# Substitutions in a minibinder against an MmcQ/YjbR family protein

A tryptophan on a target loop is the most distinctive residue of this binding site, and the starting design surrounds it with mostly hydrophobic side chains. The target is an MmcQ/YjbR family DNA-binding protein from Alphaproteobacteria, and the design is a 94-residue minibinder. All structures and all statements about binding come from computation rather than measurement.

Target sequence: MAQTSRPRPPARKRGAGKIATAKSKARRPLSYAGIRTLALSLGLPGVTEAVSWGQPCLKAHGKLWFFWSPSENAPVFKVPFEERDMLVASAPDTFFFTAHYKNHPLVLARPDRIGRPWIRANLFRVWRELAPKRVLKKWDEEQGR

Starting design: MSEEEIREAAFRLIEKLKELSDKLDEASSKSDFDFDEMEEAFEELLSEFLKENNIYSEEDVDRLADIVEKYAPGLLDFMNFRGFLKEVLKKINQ

Here is the predicted structure of the unmutated complex.
């Protein structure tokens, strides 16, 4: 049965601590399609739709960028190990990982908790990390001009 | 393939998948191997396995996947195993 990897959802909107109170209402969960739409809306070069690990995914510069965990029914994002540890510690109702992901720099997020601003920022960071240097230089020049 | 032949192949595949998974998890923990390279390694394993066992039809792949998913449901949680195997089959048949 599903276990302790699934913390109770807390309510969010109340003043002080970001880890809050009783859950009030579940947000409409983001879907693969919803995050796909968000990711494509960033307008980043080198982004393609593909298939990886037997299911739809997004690639940036030919490398896996965003995908969905079938067993956890949740989005999976690339993050450094240290950042994953901080995310899970600071927002356990949103971020988690299972044993299968322990040794990989990946974090899962609960689709009814994760916010679009975080997704947008993280996807952009990863896109930059995956980008060939020439692509990144051209991008920065076009944005700075 | 007969039911028994598919079943025997499935258990051999489960063992091979476990061995590769453990090996790559160790390599990944040392930052010597990335997640995209893992996919390539599993693709190669599955491709060789299907060819060695003369599994070239979607019907036989579905039967193989039925058994693997039944007896090793948590083996590779990050993939859609049936879909992955079908993508490998598609590449073999191209």
């Amino acid at each position: 049965m599903a276990q302790t990897s699934r913390p109770r959802p807390p309510a969010r909107k109340r003043g002080a601590g970001k880890i809050a109170t009783a859950k009030s209402k579940a947000r409409r969960p983001l879907s693969y399609a919803g995050i796909r739409t968000l990711a494509l809306s960033l307008g980043l070069p080198g982004v393609t739709e593909a298939v990886s690990w037997g299911q739809p995914c997004l690639k940036a510069h030919g490398k896996l960028w965003f995908f969905w965990s079938p067993s956890e029914n949740a989005p999976v994002f690339k993050v450094p190990f240290e950042e994953r540890d901080m995310l899970v510690a600071s927002a356990p109702d949103t971020f988690f990982f299972t044993a299968h992901y322990k040794n990989h720099p990946l974090v899962l997020a609960r689709p009814d908790r994760i916010g679009r601003p975080w997704i947008r920022a993280n996807l952009f960071r990863v896109w930059r990390e995956l980008a060939p240097k020439r692509v990144l230089k051209k991008w920065d020049e076009e944005q700075g001009r | 393939m007969s039911e028994e032949e598919i079943r025997e192949a499935a258990f051999r595949l489960i063992e091979k998948l476990k061995e590769l998974s453990d090996k790559l998890d160790e390599a990944s923990s040392k930052s010597d191997f990335d997640f995209d390279e893992m996919e390539e390694a599993f693709e190669e394993l599955l491709s060789e396995f299907l060819k060695e066992n003369n599994i070239y039809s979607e019907e036989d792949v579905d039967r193989l996947a039925d058994i693997v998913e039944k007896y090793a449901p948590g083996l590779l949680d990050f993939m859609n195993f049936r879909g992955f195997l079908k993508e490998v089959l598609k590449k073999i048949n191209q």

Each mutant is built on the incumbent, the best design so far, and compared with it. Residues belong to the binder unless attributed to the target.

## Helix 1 and the adjoining loop

S29E, in helix 1, leaves predicted affinity about the same and is not kept. Ser29 rests against target Asn103, whereas the longer glutamate only grazes it.

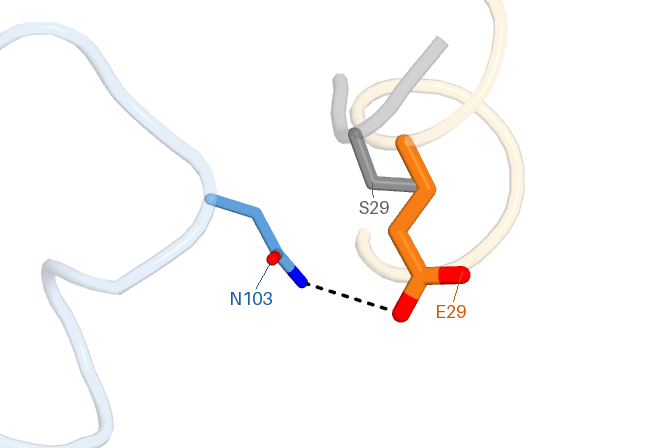
S29E beside target Asn103, with the old side chain gray, the new one orange and the target blue. The close-ups each come from a single predicted structure, whose polar contacts are dashed; the description keeps to bonds found in a majority of the models.

D34T, in the following loop, ranks higher and becomes the incumbent. Asp34 has no steady target contact, and threonine merely brushes target His104. Other contacts shift: Phe35 replaces Phe78 against target Tyr101, and Asp77 gains a backbone-to-backbone hydrogen bond with target Ser71. The benefit may therefore be indirect, through the conformation of the loop.

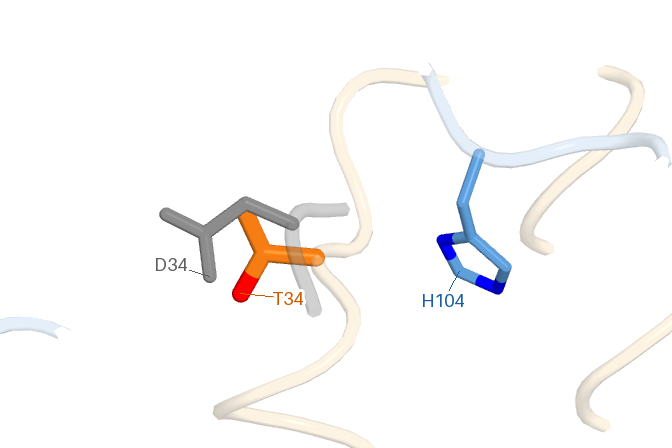
D34T beside target His104.

## The surface around target Trp53 and its flanks

N80F, in the loop before helix 4, weakens the modelled interaction. Phenylalanine keeps the main-chain hydrogen bond to target Trp53 and still lies against target Gly54. It lacks the amide through which Asn80 bonds to that glycine's backbone, a likely reason for the decline.

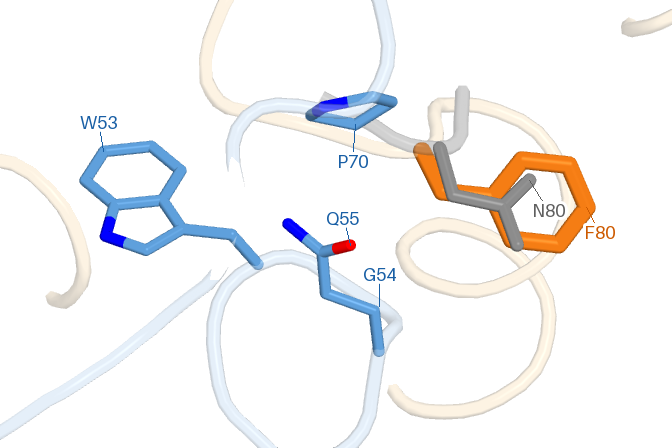
N80F with target Trp53, Gly54, Gln55 and Pro70.

M79V/E87W is a far poorer predicted binder. Valine in the loop still meets target Trp53, and tryptophan in helix 4 adds target Gly54 to the existing contact with target Val51. Elsewhere, helix 1 loses hydrogen bonds and Phe35 leaves target Leu64. The bulky indole may displace the binder, but neither substitution is tested alone.

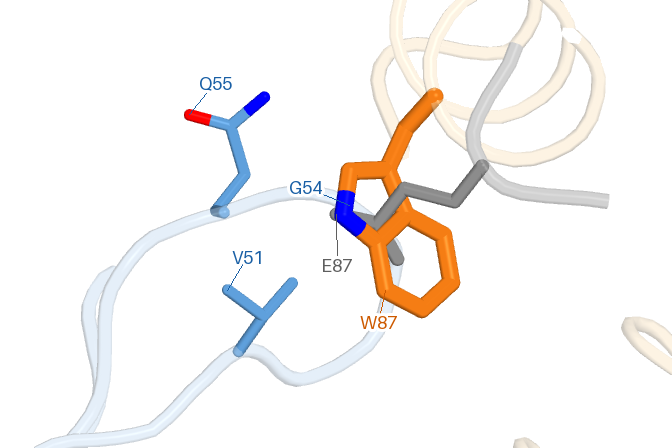
E87W with target Val51, Gly54 and Gln55.

With D77E/F78M, both in the loop before helix 4, predicted affinity decreases. Glu77 keeps the hydrogen bond to target His100, but loses the backbone-to-backbone bond with target Ser71 and approaches the like charge of target Glu72. Met78 retains the phenylalanine's partners and adds target Tyr101, while Asn80 loses its bond to target Gly54. Either substitution could be unsettling the loop.

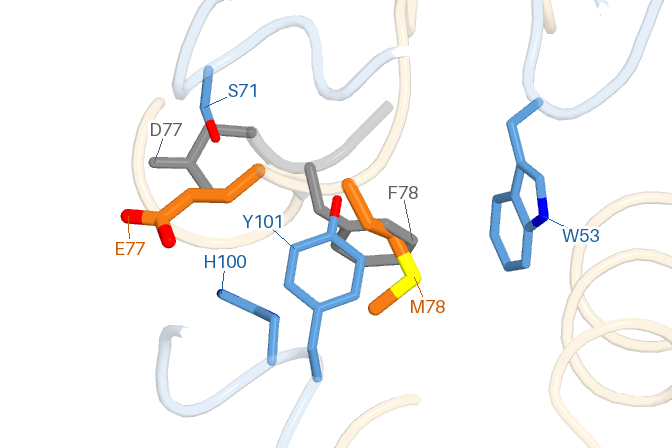
D77E/F78M with target Trp53, Ser71, His100 and Tyr101.

S28G/E87K ranks much lower. Glycine removes the hydrogen bond from Ser28 to target His104, and Lys87 hardly reaches target Val51, against which the glutamate rests. Glycine may destabilize helix 1, and the charge reversal may also be costly, but their effects cannot be separated.

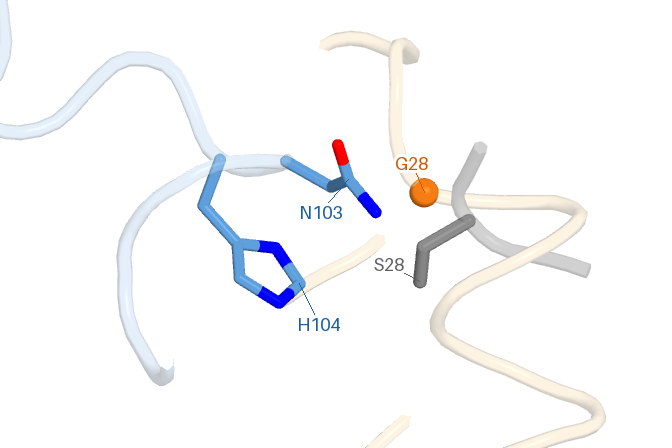
S28G with target Asn103 and His104.

M38N/F84Y is predicted to bind far worse. Asn38 in helix 2 still touches target Trp53, and Tyr84 in helix 4 still covers target Trp53 and Gly54, although Ser28 loses its bond to target His104. These small contact changes do not explain so large a drop. Burying new polar groups without partners is one possible cause.

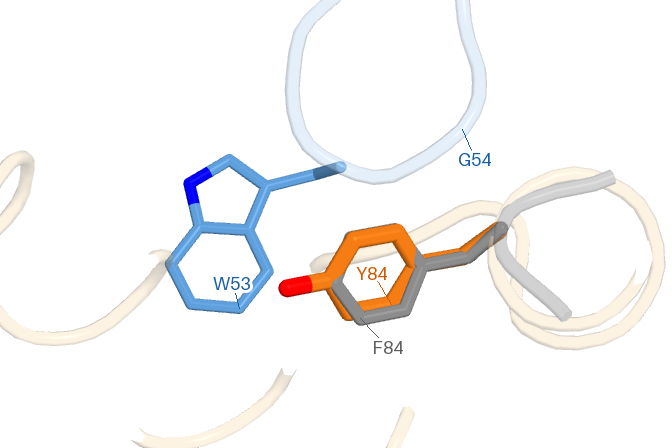
F84Y with target Trp53 and Gly54.

F78L lowers predicted affinity. Like phenylalanine, leucine contacts target Trp53 and His100, and it also reaches target Tyr101, but the bond from Asn80 to target Gly54 disappears. The flat aromatic ring may hold the loop in a position that a branched side chain does not.

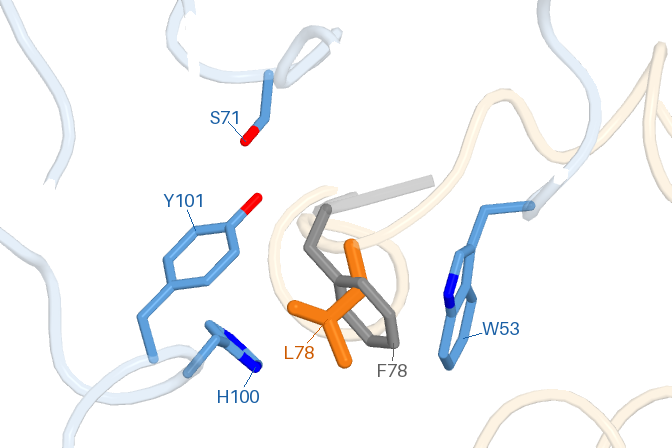
F78L with target Trp53, Ser71, His100 and Tyr101.

F42K/F78L ranks far lower. The model cannot place this mutant reliably, so its contacts are unknown. Because F78L alone costs less, the additional loss probably comes from putting a charge where Phe42, in helix 2, lies against target Trp53.

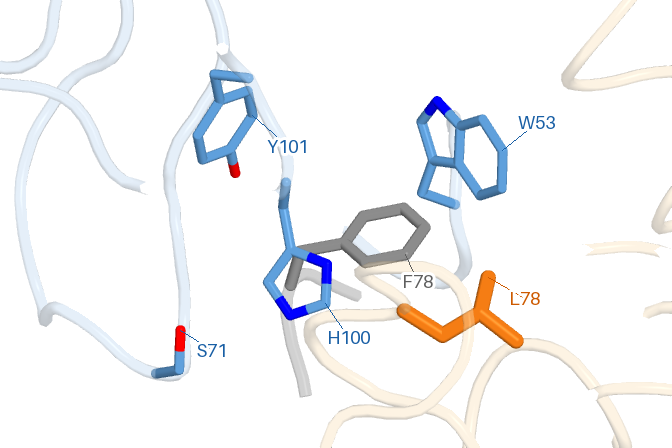
F78L laid onto the earlier design's pose, with target Trp53, Ser71, His100 and Tyr101.

## Helices 1 and 2 beside target Asn103 and His104

With D36E/M38E, both in helix 2, the modelled interaction gets stronger, and this mutant becomes the incumbent. Asp36 hydrogen-bonds to the backbone of target Leu64, whereas the longer Glu36 lies against that leucine and forms a salt bridge with target Lys78. Glu38 preserves the methionine's contact with target Trp53 and adds packing and a hydrogen bond to target His104, which Ser28 relinquishes. Glutamate plausibly suits both positions because its methylenes can pack while its carboxylate reaches a polar partner.

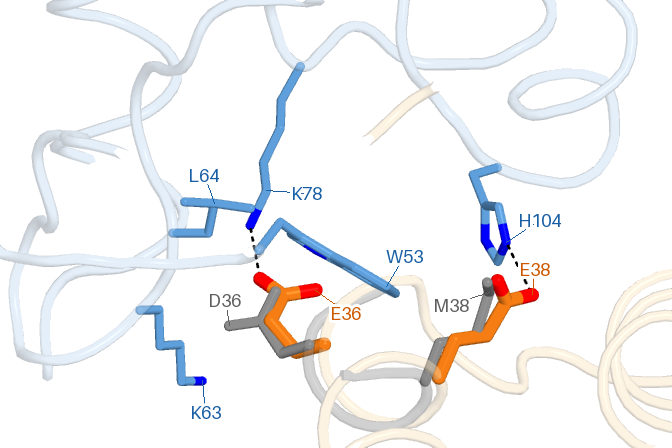
D36E/M38E with target Trp53, Lys63, Leu64, Lys78 and His104.

D25E ranks about level with the new incumbent and is not carried forward. Either acid at this helix 1 position only skims target Asn103, so the extra length appears to offer little.

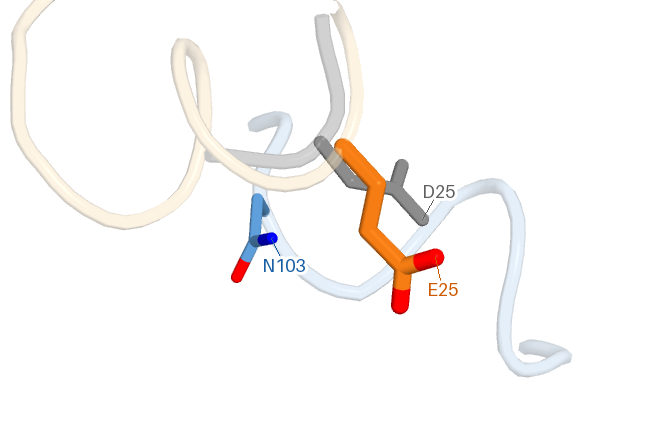
D25E beside target Asn103.

## The loop before helix 4 and the helical face

N80W sharply decreases predicted affinity. The main-chain bond to target Trp53 survives, but both the hydrogen bond and the packing with target Gly54 are lost. Together with N80F, this suggests that the position suits a small polar side chain able to bond to the target backbone.

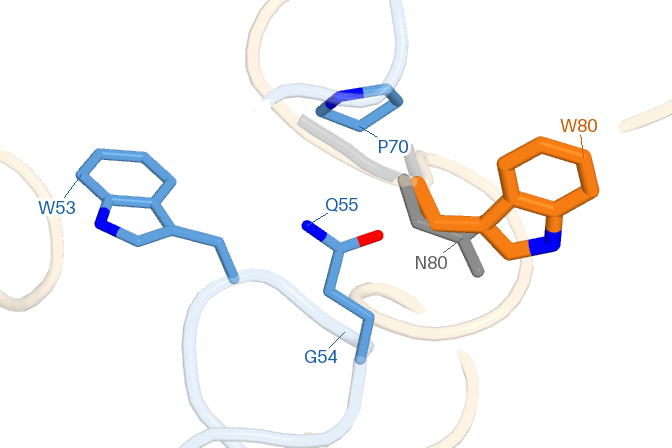
N80W with target Trp53, Gly54, Gln55 and Pro70.

S28A is predicted to bind about as well as the incumbent, which stays. Ser28 now donates or accepts a hydrogen bond with target Asn103, while alanine makes only glancing contact with target Asn103 and His104. The hydroxyl seems dispensable in this background.

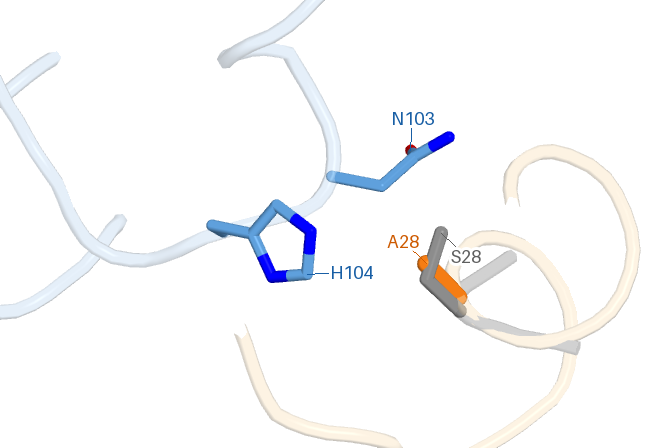
S28A with target Asn103 and His104.

F78P gives a poorer predicted binder. Proline stays against target Trp53 but exchanges target His100 for target Tyr101. The backbone of Asp77 stops bonding to target Ser71, though its side chain takes over, and Asn80 loses its bond to target Gly54. Proline's constrained backbone probably reshapes the loop.

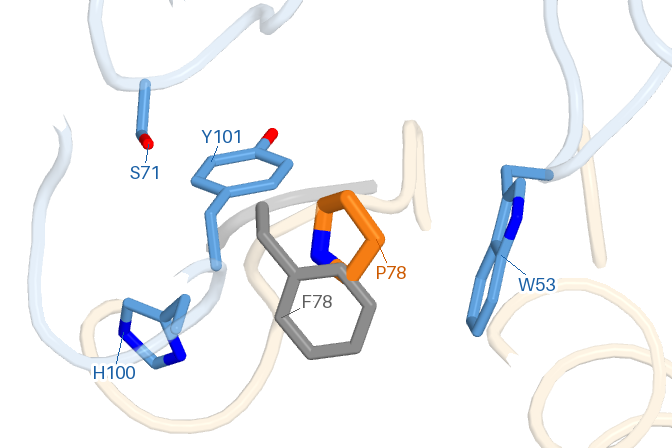
F78P with target Trp53, Ser71, His100 and Tyr101.

The modelled interaction gets weaker with E38L. Leucine still contacts target Trp53 and His104 but cannot hydrogen-bond to the histidine, and the Phe35 backbone also loses its bond to that residue. This single substitution supports a role for the Glu38 carboxylate, while leaving the separate contribution of Glu36 unknown.

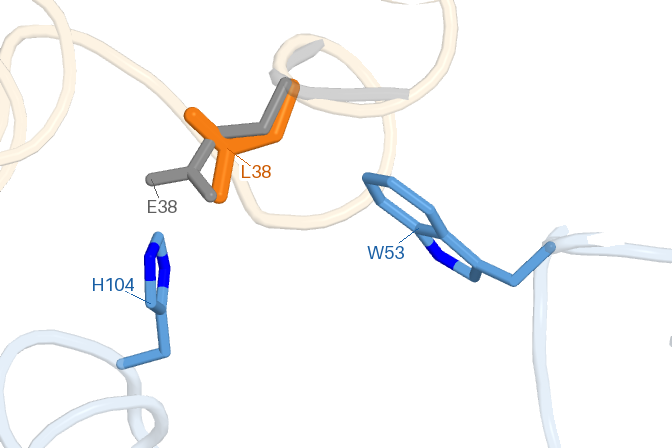
E38L with target Trp53 and His104.

F42V/M79W ranks far below the incumbent. Both positions still touch target Trp53, and Glu39 even gains a hydrogen bond to target Ser52, so the contacts do not account for the result. Shrinking one side chain while enlarging the other may spoil the fit around the target's indole.

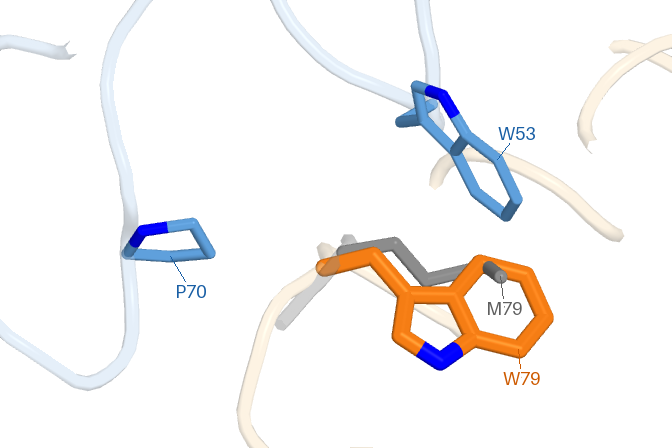
M79W with target Trp53 and Pro70.

D25E/F78P is predicted to bind worse. Glu25 gains a backbone hydrogen bond to target Asn103, and Pro78 gains one to target Gln55. As with F78P alone, however, position 78 leaves target His100, the Asp77 backbone releases target Ser71, and Asn80 loses its bond to target Gly54. Since D25E alone is neutral, proline is the likely cause.

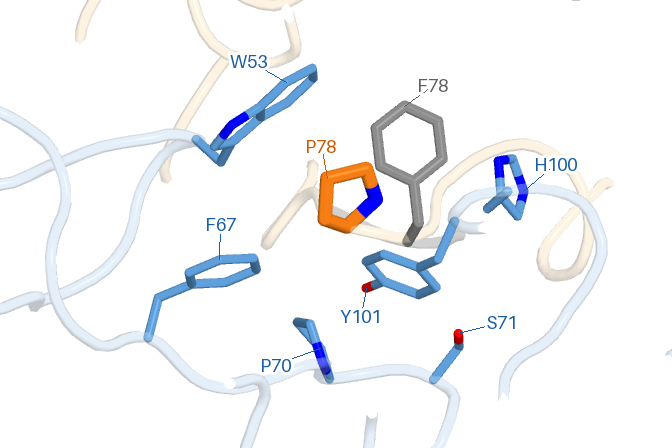
F78P with target Trp53, Phe67, Pro70, Ser71, His100 and Tyr101.

Predicted affinity is essentially unchanged by F33T, which is not adopted. In the loop after helix 1, phenylalanine and threonine both make only marginal contact with target His104, suggesting that this ring contributes little to the interface.

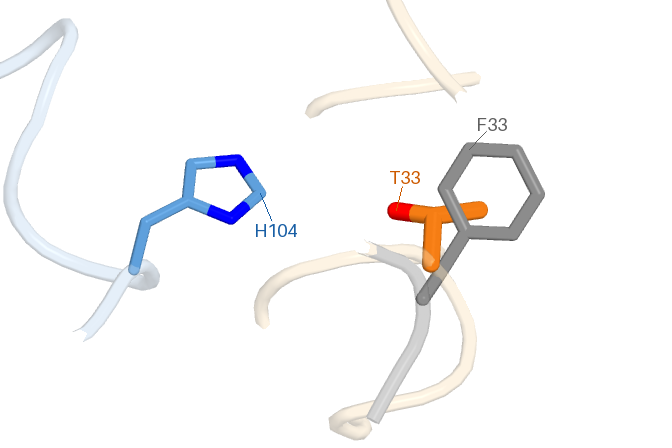
F33T beside target His104.

S28A/F42Y ranks about the same, leaving the incumbent in place. Alanine again gives up the hydrogen bond to target Asn103, and Tyr42 lies against target Trp53 as phenylalanine does. Retaining the aromatic ring may explain why tyrosine is tolerated.

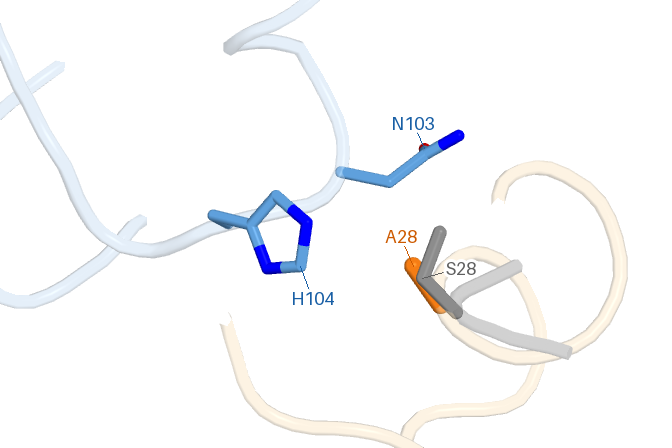
S28A with target Asn103 and His104.

## The interface as a whole

The best design carries D34T/D36E/M38E. It ranks far higher than the starting design, and its interface is predicted with confidence.

Final design: MSEEEIREAAFRLIEKLKELSDKLDEASSKSDFTFEEEEEAFEELLSEFLKENNIYSEEDVDRLADIVEKYAPGLLDFMNFRGFLKEVLKKINQ

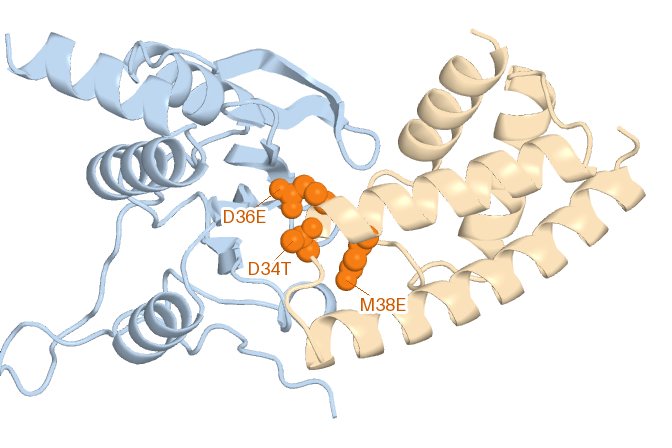
The final complex, with the target pale blue, the binder pale orange and the D34T/D36E/M38E side chains as orange spheres.

The predictions favor a binder that encloses target Trp53 with Phe35, Phe42, Phe78, Met79 and Phe84. Phe35, which is never varied, also reaches across target Leu64, Phe67, Tyr101, His104 and Leu106. Phenylalanine is preferred at position 78, and position 42 accepts phenylalanine or tyrosine.

Around this hydrophobic center, they favor polar groups with specific partners: Asn80 with the backbone of target Gly54, Asp77 with target Ser71 and His100, and Glu38 with target His104, alongside Glu36 with target Lys78. Threonine is preferred to aspartate at position 34, while the single substitutions at 25, 28, 29 and 33 make little difference.

The predictions disfavor large aromatics at position 80, leucine or proline at 78, leucine at 38 and, probably, lysine at 42. Changes at 77, 79, 84 and 87, glycine at 28, asparagine at 38 and valine at 42 also warrant caution, although each appears only in a lower-ranking double mutant and cannot be blamed individually.